User: The target is acylphosphatase from Bacillota, with this sequence: MKRYNMIFKGRVQGVGFRYKSYLLANELGLTGDVNNLYDGDVELNIQGDREKIDLFLEKLAMDRFIRIDDIEIKEKELINNEEKFKLS

The starting antibody Fv, numbered sequentially along each chain, is: VH: QVQLQESGAGLVKPSETLSLTCGVAGGAFIIFAYSWIRQPPGKGLEWIGEINSGGSTNYNPSLKSRVTISVDTSKSQFSLKLSSVTAADTAVYYCARAPASKNGPSPLAYWGQGTLVTVSS VL: DIQMTQSPSILSASVGDRVTITCRASQSISDGLAWYQQKPGKAPTLVIYDASSLASGVPSRFSGTESGTEFTLTISSLQPDDFATYYCQQYYSYPLTFGQGTKLEIK

Predicted starting complex, target first:
Amino acid sequence: MKRYNMIFKGRVQGVGFRYKSYLLANELGLTGDVNNLYDGDVELNIQGDREKIDLFLEKLAMDRFIRIDDIEIKEKELINNEEKFKLS
Amino acid sequence: QVQLQESGAGLVKPSETLSLTCGVAGGAFIIFAYSWIRQPPGKGLEWIGEINSGGSTNYNPSLKSRVTISVDTSKSQFSLKLSSVTAADTAVYYCARAPASKNGPSPLAYWGQGTLVTVSS
Amino acid sequence: DIQMTQSPSILSASVGDRVTITCRASQSISDGLAWYQQKPGKAPTLVIYDASSLASGVPSRFSGTESGTEFTLTISSLQPDDFATYYCQQYYSYPLTFGQGTKLEIK
Repeated sequence: MKRYNMIFKGRVQGVGFRYKSYLLANELGLTGDVNNLYDGDVELNIQGDREKIDLFLEKLAMDRFIRIDDIEIKEKELINNEEKFKLS
Repeated sequence: QVQLQESGAGLVKPSETLSLTCGVAGGAFIIFAYSWIRQPPGKGLEWIGEINSGGSTNYNPSLKSRVTISVDTSKSQFSLKLSSVTAADTAVYYCARAPASKNGPSPLAYWGQGTLVTVSS
Repeated sequence: DIQMTQSPSILSASVGDRVTITCRASQSISDGLAWYQQKPGKAPTLVIYDASSLASGVPSRFSGTESGTEFTLTISSLQPDDFATYYCQQYYSYPLTFGQGTKLEIK
């Protein structure tokens, strides 16, 4: 059980990133949220099993329209009672 | 900020194996592709090969018989071994990372500082 | 293998000049071309990708264009910081290949 804050850089806005993240994270039983940032980046908070978080990233990177140039990652404290991944 | 750093011996004897490691810090290691590139002193750039975090490789055919690129995801590192070296293998060696994209190969967006490897008796 | 041929090998120019460096691919590579800048003793840095897209942090005086198999890097008003060696690279197919480089010298 791990929690991460991630800042995605690249072609990540206007390509369905948030909606695809929402669907994929909930399919994998991961919790958190996703937001577009003013500078064109996407901020994502994600919590769950580390192997599922890795699979989430791998599947997200397989999308035809998303290009991930970099991910800035910070580990965070777990949040109790977070039940789903929310689209913001 | 992602940072790449080459390390390894700066001097290698002819016929021996050149061995380098690239450490990746400050960002995600998985999902990206990693390359080795070399540049002989005063000359141009040559792509050696690439590896993804899952271990799949593509090598320059000109070097393929002598090259092994490997990855250690647990250490966020990838490595180069170049066997049977000669003076022609003297170069600055760079590691680099390409973006994650399904649309095929990608440009090399992040580079290490480079390390000179000299092949000499 | 796809060969990338750059011209000129050496280009001398003055601050404020508009300069153009060309790169020709031996076959179609679509927009799978990058331009790199390399200063002495330093690693290359990405300037242009996908033939015409500006990399993050690169000044807008840099631009790239393509026509068929010919690709052009243009610096609209040369600054002192811009003299360097420039390489094109195709990433349309393996093996990835570089041009031989163009040294841009300030008069």

Expert: All structures and binding changes discussed here are computed predictions, not laboratory measurements.

User: The first step is heavy I31F. Heavy I31 rests against target L57, E58, A61 and I68. Is the mutation harmful or helpful?

Expert: Very harmful, apparently: the model cannot place the antibody reliably. The phenyl ring may fit poorly where isoleucine meets both the target's helix and its strand.

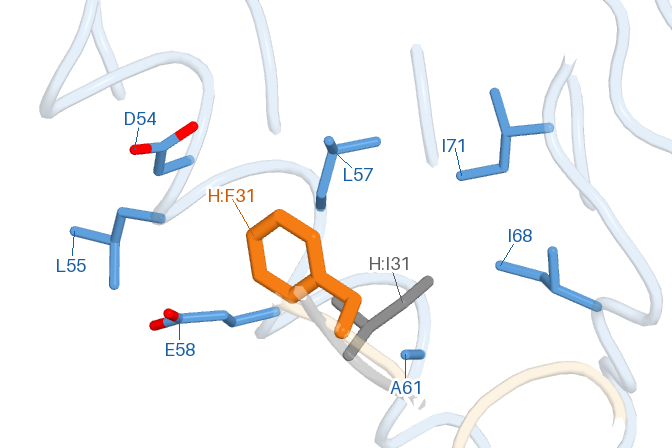
Heavy I31F overlaid on the parent pose near target L57, E58, A61 and I68, with the old side chain gray, the new one orange and target residues blue. In every panel, a dashed line is a polar contact in that particular model; the text counts only contacts that most of the models share.

User: Heavy N103 hydrogen-bonds to the backbone of target R64. Does N103I reduce affinity?

Expert: Yes, predicted affinity falls sharply, and no dependable binding mode emerges. Isoleucine's side chain cannot form that hydrogen bond, which probably matters.

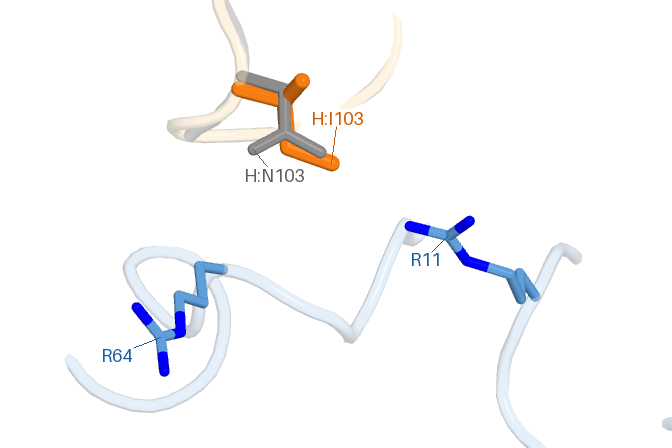
Heavy N103I near target R11 and R64.

User: What is the expected outcome of heavy I31L/Y110N? Heavy I31 touches the target's helix and I68, while heavy Y110 touches target D70.

Expert: Probably much weaker binding, with the complex left uncertain. Even leucine may be a poor shape at position 31, but losing the tyrosine ring could also be responsible.

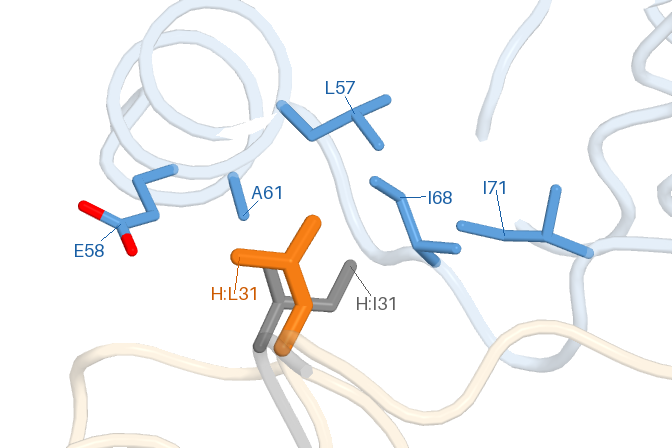
Heavy I31L near target L57, E58, A61 and I68.

User: Heavy S101 grazes target A61, I66 and R67, and light Y49 contacts and hydrogen-bonds to that arginine. Is heavy S101D/light Y49P harmful or helpful?

Expert: Helpful, the prediction suggests, so both mutations enter the parent sequence. Heavy D101 lies against target R67, while light P49 makes no stable target contact. A negative charge plausibly suits the arginine, though neither mutation is tested alone.

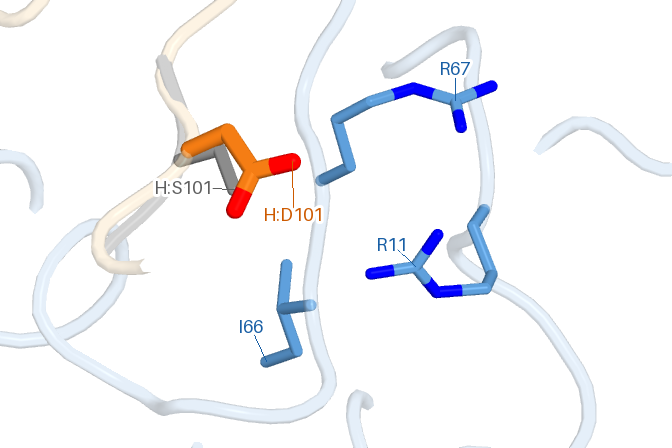
Heavy S101D near target R11, I66 and R67.

User: Heavy F32 lies against target I68, D70 and I71, and heavy P107 has no consistent target contact. Does F32H/P107A reduce affinity?

Expert: Yes, computed affinity drops steeply, and the antibody's placement becomes unreliable. Polar histidine may suit the target's isoleucines poorly, or losing proline may loosen CDR-H3.

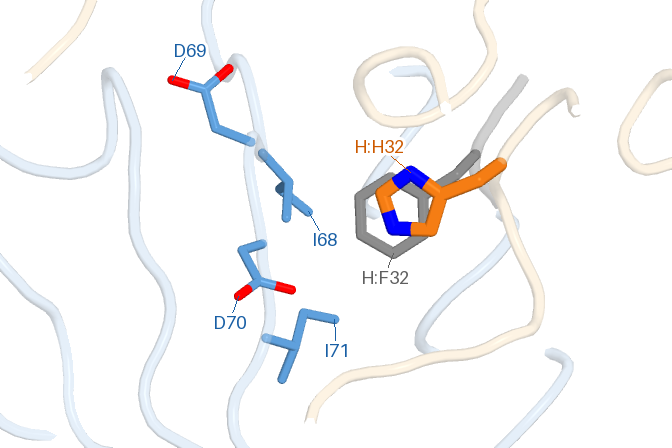
Heavy F32H near target I68, D69, D70 and I71.

User: What should I expect from heavy F32T/K102L? Heavy F32 covers that same strand, and heavy K102 leans on target M62.

Expert: Probably greatly diminished binding, with no trustworthy complex predicted. Threonine may be too small to replace the ring, although its effect cannot be separated from the leucine's.

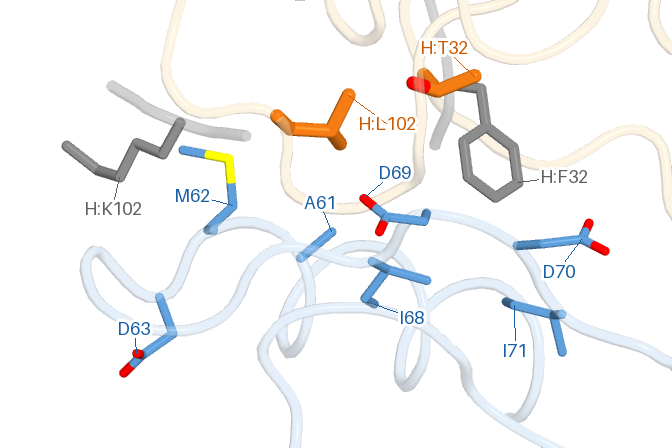
Heavy F32T/K102L overlaid on the parent pose near target M62, I68, D70 and I71.

User: Is heavy N103D, which replaces the amide bonded to the backbone of target R64, harmful or helpful?

Expert: Harmful, according to the model. Heavy D103 has no lasting target contact, and heavy D101 leaves target R67, though heavy A28 gains target I73. Aspartate, like isoleucine, lacks a side-chain hydrogen-bond donor, which this position seems to need.

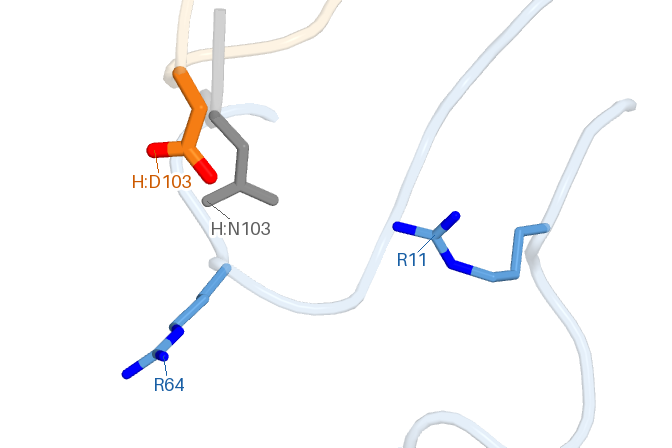
Heavy N103D near target R11 and R64.

User: Heavy I31Y/N103D changes both the contact with the target's helix and the bond to target R64. Does it reduce affinity?

Expert: Yes, predicted affinity falls greatly, and no convincing arrangement remains. N103D alone costs less, so tyrosine probably adds damage, perhaps by crowding the site as phenylalanine may.

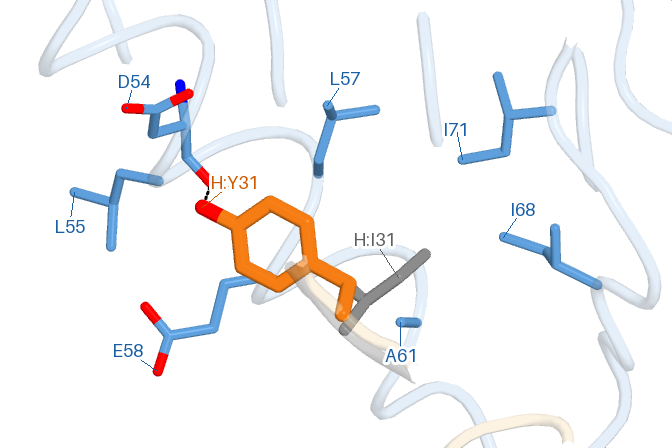
Heavy I31Y near target L57, E58, A61 and I68.

User: Heavy A100 shares a backbone-to-backbone hydrogen bond with target I68. What is the expected outcome of A100S?

Expert: Probably diminished binding. Serine keeps that bond and adds another to the same residue's backbone, so the contacts do not explain the decline.

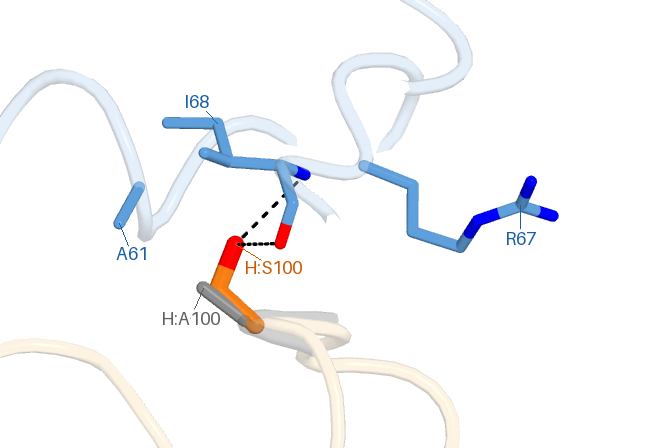
Heavy A100S near target A61, R67 and I68.

User: Heavy P99 sits against target R67 and D69. Is P99A harmful or helpful?

Expert: Harmful, by prediction. Alanine only brushes the strand. Heavy K102 trades target M62 for hydrogen bonds to the backbones of target D63 and I66, while heavy D101 and N103 lose their contacts. Proline's rigid ring likely holds CDR-H3 in shape.

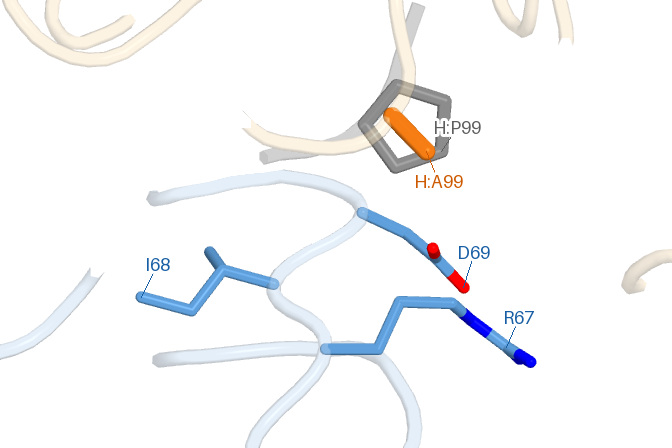
Heavy P99A near target R67, I68 and D69.

User: Does heavy P99N/N103D reduce affinity? It replaces the proline on target R67 and D69 and the asparagine bonded to target R64.

Expert: Yes, modelled affinity decreases sharply. Neither new residue engages the target steadily. Heavy K102 gains bonds to the target's backbone, but heavy F32, R97 and D101 lose contacts with target I68, D69 and R67, respectively. The decline exceeds that of N103D alone, again suggesting that proline organizes the loop.

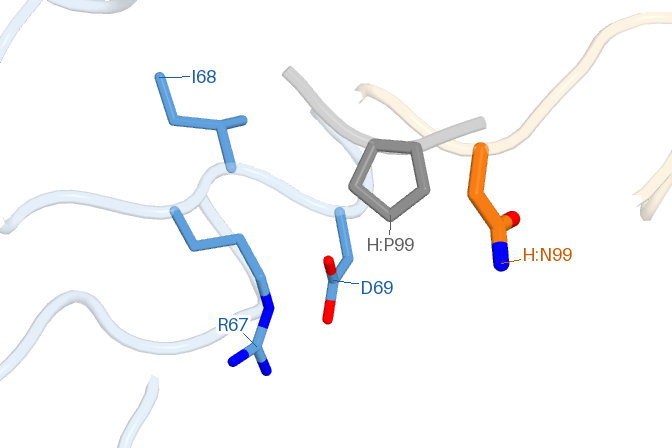
Heavy P99N near target R67, I68 and D69.

User: Heavy A33 has no regular target contact, and heavy K102 touches target M62. What is expected of A33S/K102I?

Expert: Probably improved binding, and both mutations join the parent sequence. Heavy I102 contacts target M62 and R64, heavy S33 still lacks a steady contact, and light D50 loses a salt bridge to target R67. Isoleucine may suit methionine and the nonpolar part of arginine, though serine could contribute indirectly.

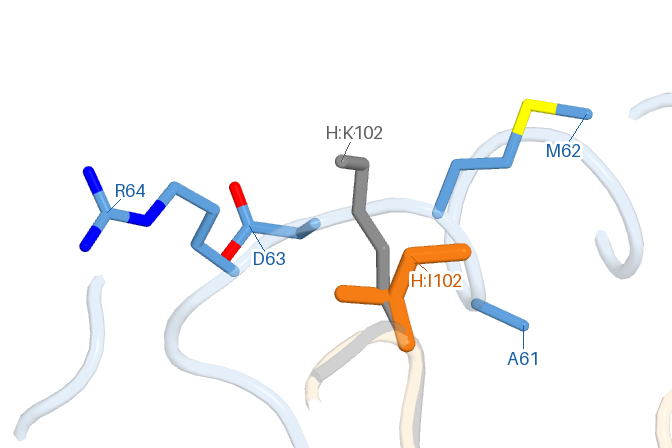
Heavy K102I near target A61, M62, D63 and R64.

User: Is heavy I31F/I102Y harmful or helpful? The first isoleucine meets the target's helix and I68, and the second meets target M62 and R64.

Expert: Severely harmful, apparently, with no credible complex modelled. I31F is already damaging alone in the starting design, so this says little about the tyrosine.

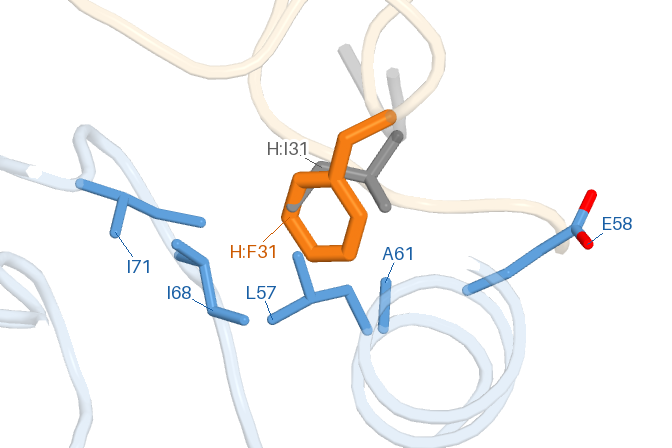
Heavy I31F near target L57, E58, A61 and I68.

User: Heavy F32 now spans target I68 through I71, and heavy P99 touches target R67 and D69. Does F32Y/P99Y reduce affinity?

Expert: Yes, predicted affinity plunges, and the binding geometry is unresolved. Replacing proline may distort the loop, and the added hydroxyl at position 32 may or may not contribute.

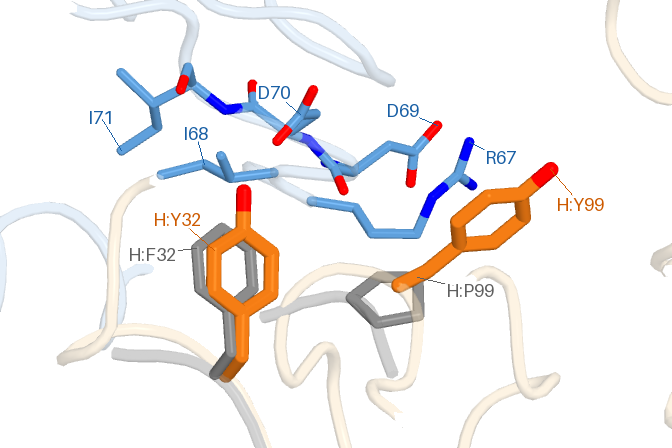
Heavy F32Y/P99Y overlaid on the parent pose near target R67 through I71.

User: Heavy A28 touches target I71 and I73, with heavy P99 still on target R67 and D69. What is the expected outcome of A28M/P99Q?

Expert: Probably much poorer binding. Heavy M28 meets target L57 and I71, while heavy Q99 keeps proline's partners and hydrogen-bonds to target D69. Light D50 also regains its salt bridge. These contacts do not account for the loss, but a less rigid loop might.

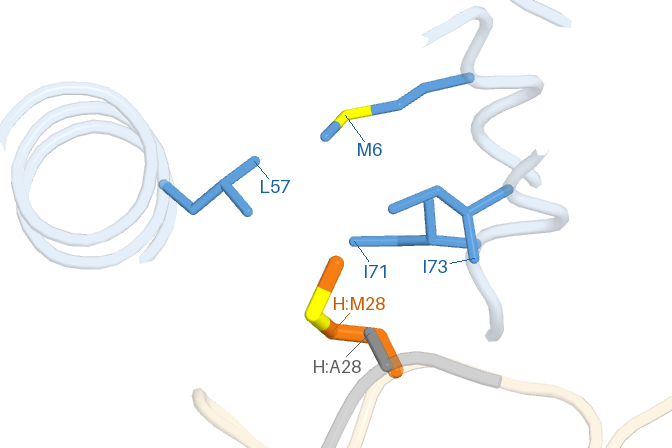
Heavy A28M near target M6, L57, I71 and I73.

User: Heavy A109 makes no persistent contact with the target. Is A109L harmful or helpful?

Expert: Helpful, the model indicates, and it enters the parent sequence. Leucine reaches target D69, while heavy V2 gains contact and a backbone hydrogen bond with target D70. The longer side chain probably fills space beside the strand and may help seat the heavy chain's N-terminus.

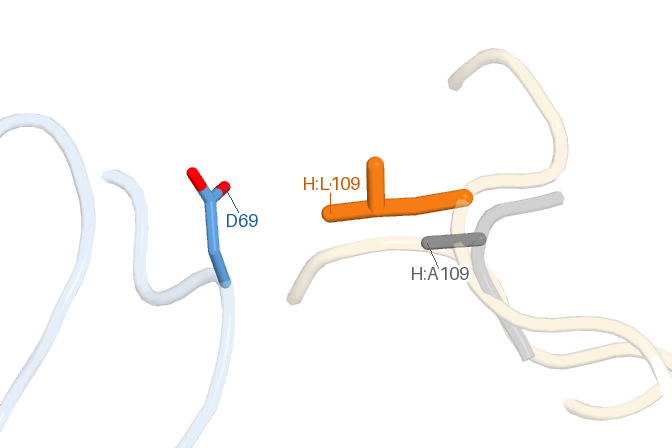
Heavy A109L near target D69.

User: Heavy A100 still pairs its backbone with that of target I68. Does A100I reduce affinity?

Expert: Yes, expected affinity decreases greatly. The backbone bond disappears, and isoleucine only skims target A61 and M62. Heavy P99 loses target D69 and heavy D101 loses target R67, despite some gains elsewhere. A branched side chain likely pushes the loop off the strand.

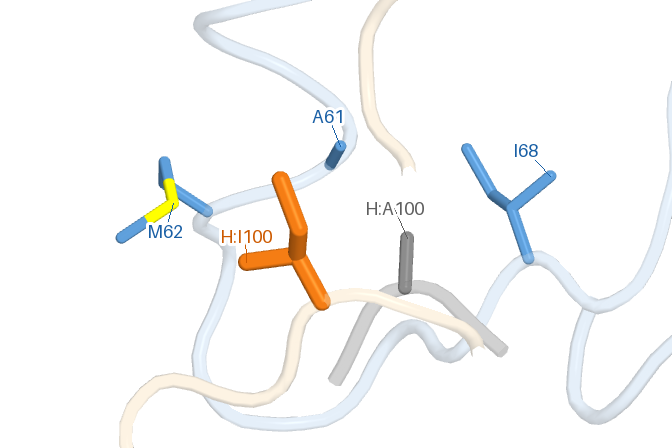
Heavy A100I near target A61, M62 and I68.

User: Heavy G27 grazes target D70 and I71. Heavy A28 touches target I71 and I73 and shares a backbone bond with the former. What is expected of G27K/A28W?

Expert: Probably diminished binding. Heavy K27 finds no stable partner, and heavy W28 spreads over target Y4, M6, R50, L57 and I73 without the backbone bond. Heavy V2 loses target D70, and heavy I30 loses target L57. The large ring may displace its neighbours, or losing glycine may strain the loop.

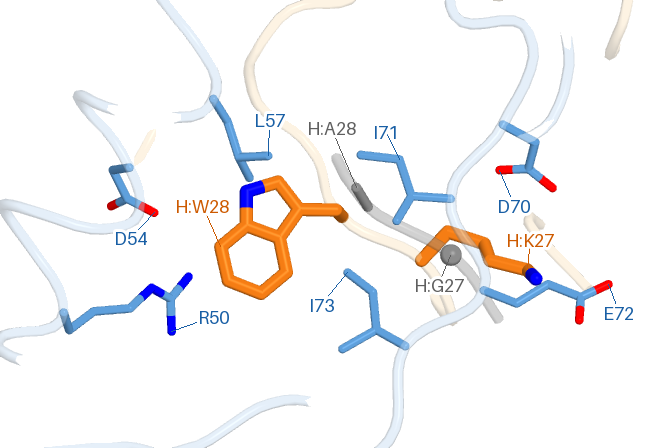
Heavy G27K/A28W near target R50, L57, D70, I71 and I73.

User: Which design is best overall?

Expert: The one carrying heavy A33S/S101D/K102I/A109L and light Y49P. It has a confidently modelled interface and is predicted to bind far better than the start.

Its sequence is: VH: QVQLQESGAGLVKPSETLSLTCGVAGGAFIIFSYSWIRQPPGKGLEWIGEINSGGSTNYNPSLKSRVTISVDTSKSQFSLKLSSVTAADTAVYYCARAPADINGPSPLLYWGQGTLVTVSS VL: DIQMTQSPSILSASVGDRVTITCRASQSISDGLAWYQQKPGKAPTLVIPDASSLASGVPSRFSGTESGTEFTLTISSLQPDDFATYYCQQYYSYPLTFGQGTKLEIK

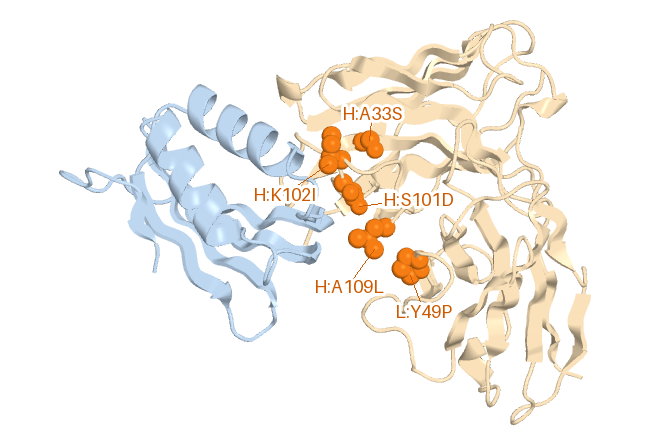
The final complex, with the target pale blue, the binder pale orange and side chains that differ from the start as orange spheres.

User: What does this target want from a binder?

Expert: The predictions favor heavy-chain loops fitted closely along the target's R67 to I73 strand and the adjacent helix. Small heavy A28 and A100 make backbone bonds to target I71 and I68, while hydrophobic heavy I30, I31 and F32 cover helix and strand.

In CDR-H3, they favor rigid P99, a hydrogen-bond donor at N103 and leucine at 109. Acidic heavy D101 beside target R67 and hydrophobic heavy I102 beside target M62 also look suitable, though each arrives with another mutation. Heavy R97, never varied, forms a salt bridge with target D70, which heavy V2 and Y110 also touch.

The predictions argue against aromatic rings at heavy 31, larger side chains at heavy 100, and replacing heavy P99 or N103. Changes to heavy A28 and F32 also fare poorly, though they appear only in pairs. Preserving loop shape and backbone hydrogen bonds seems to matter more than adding contacts.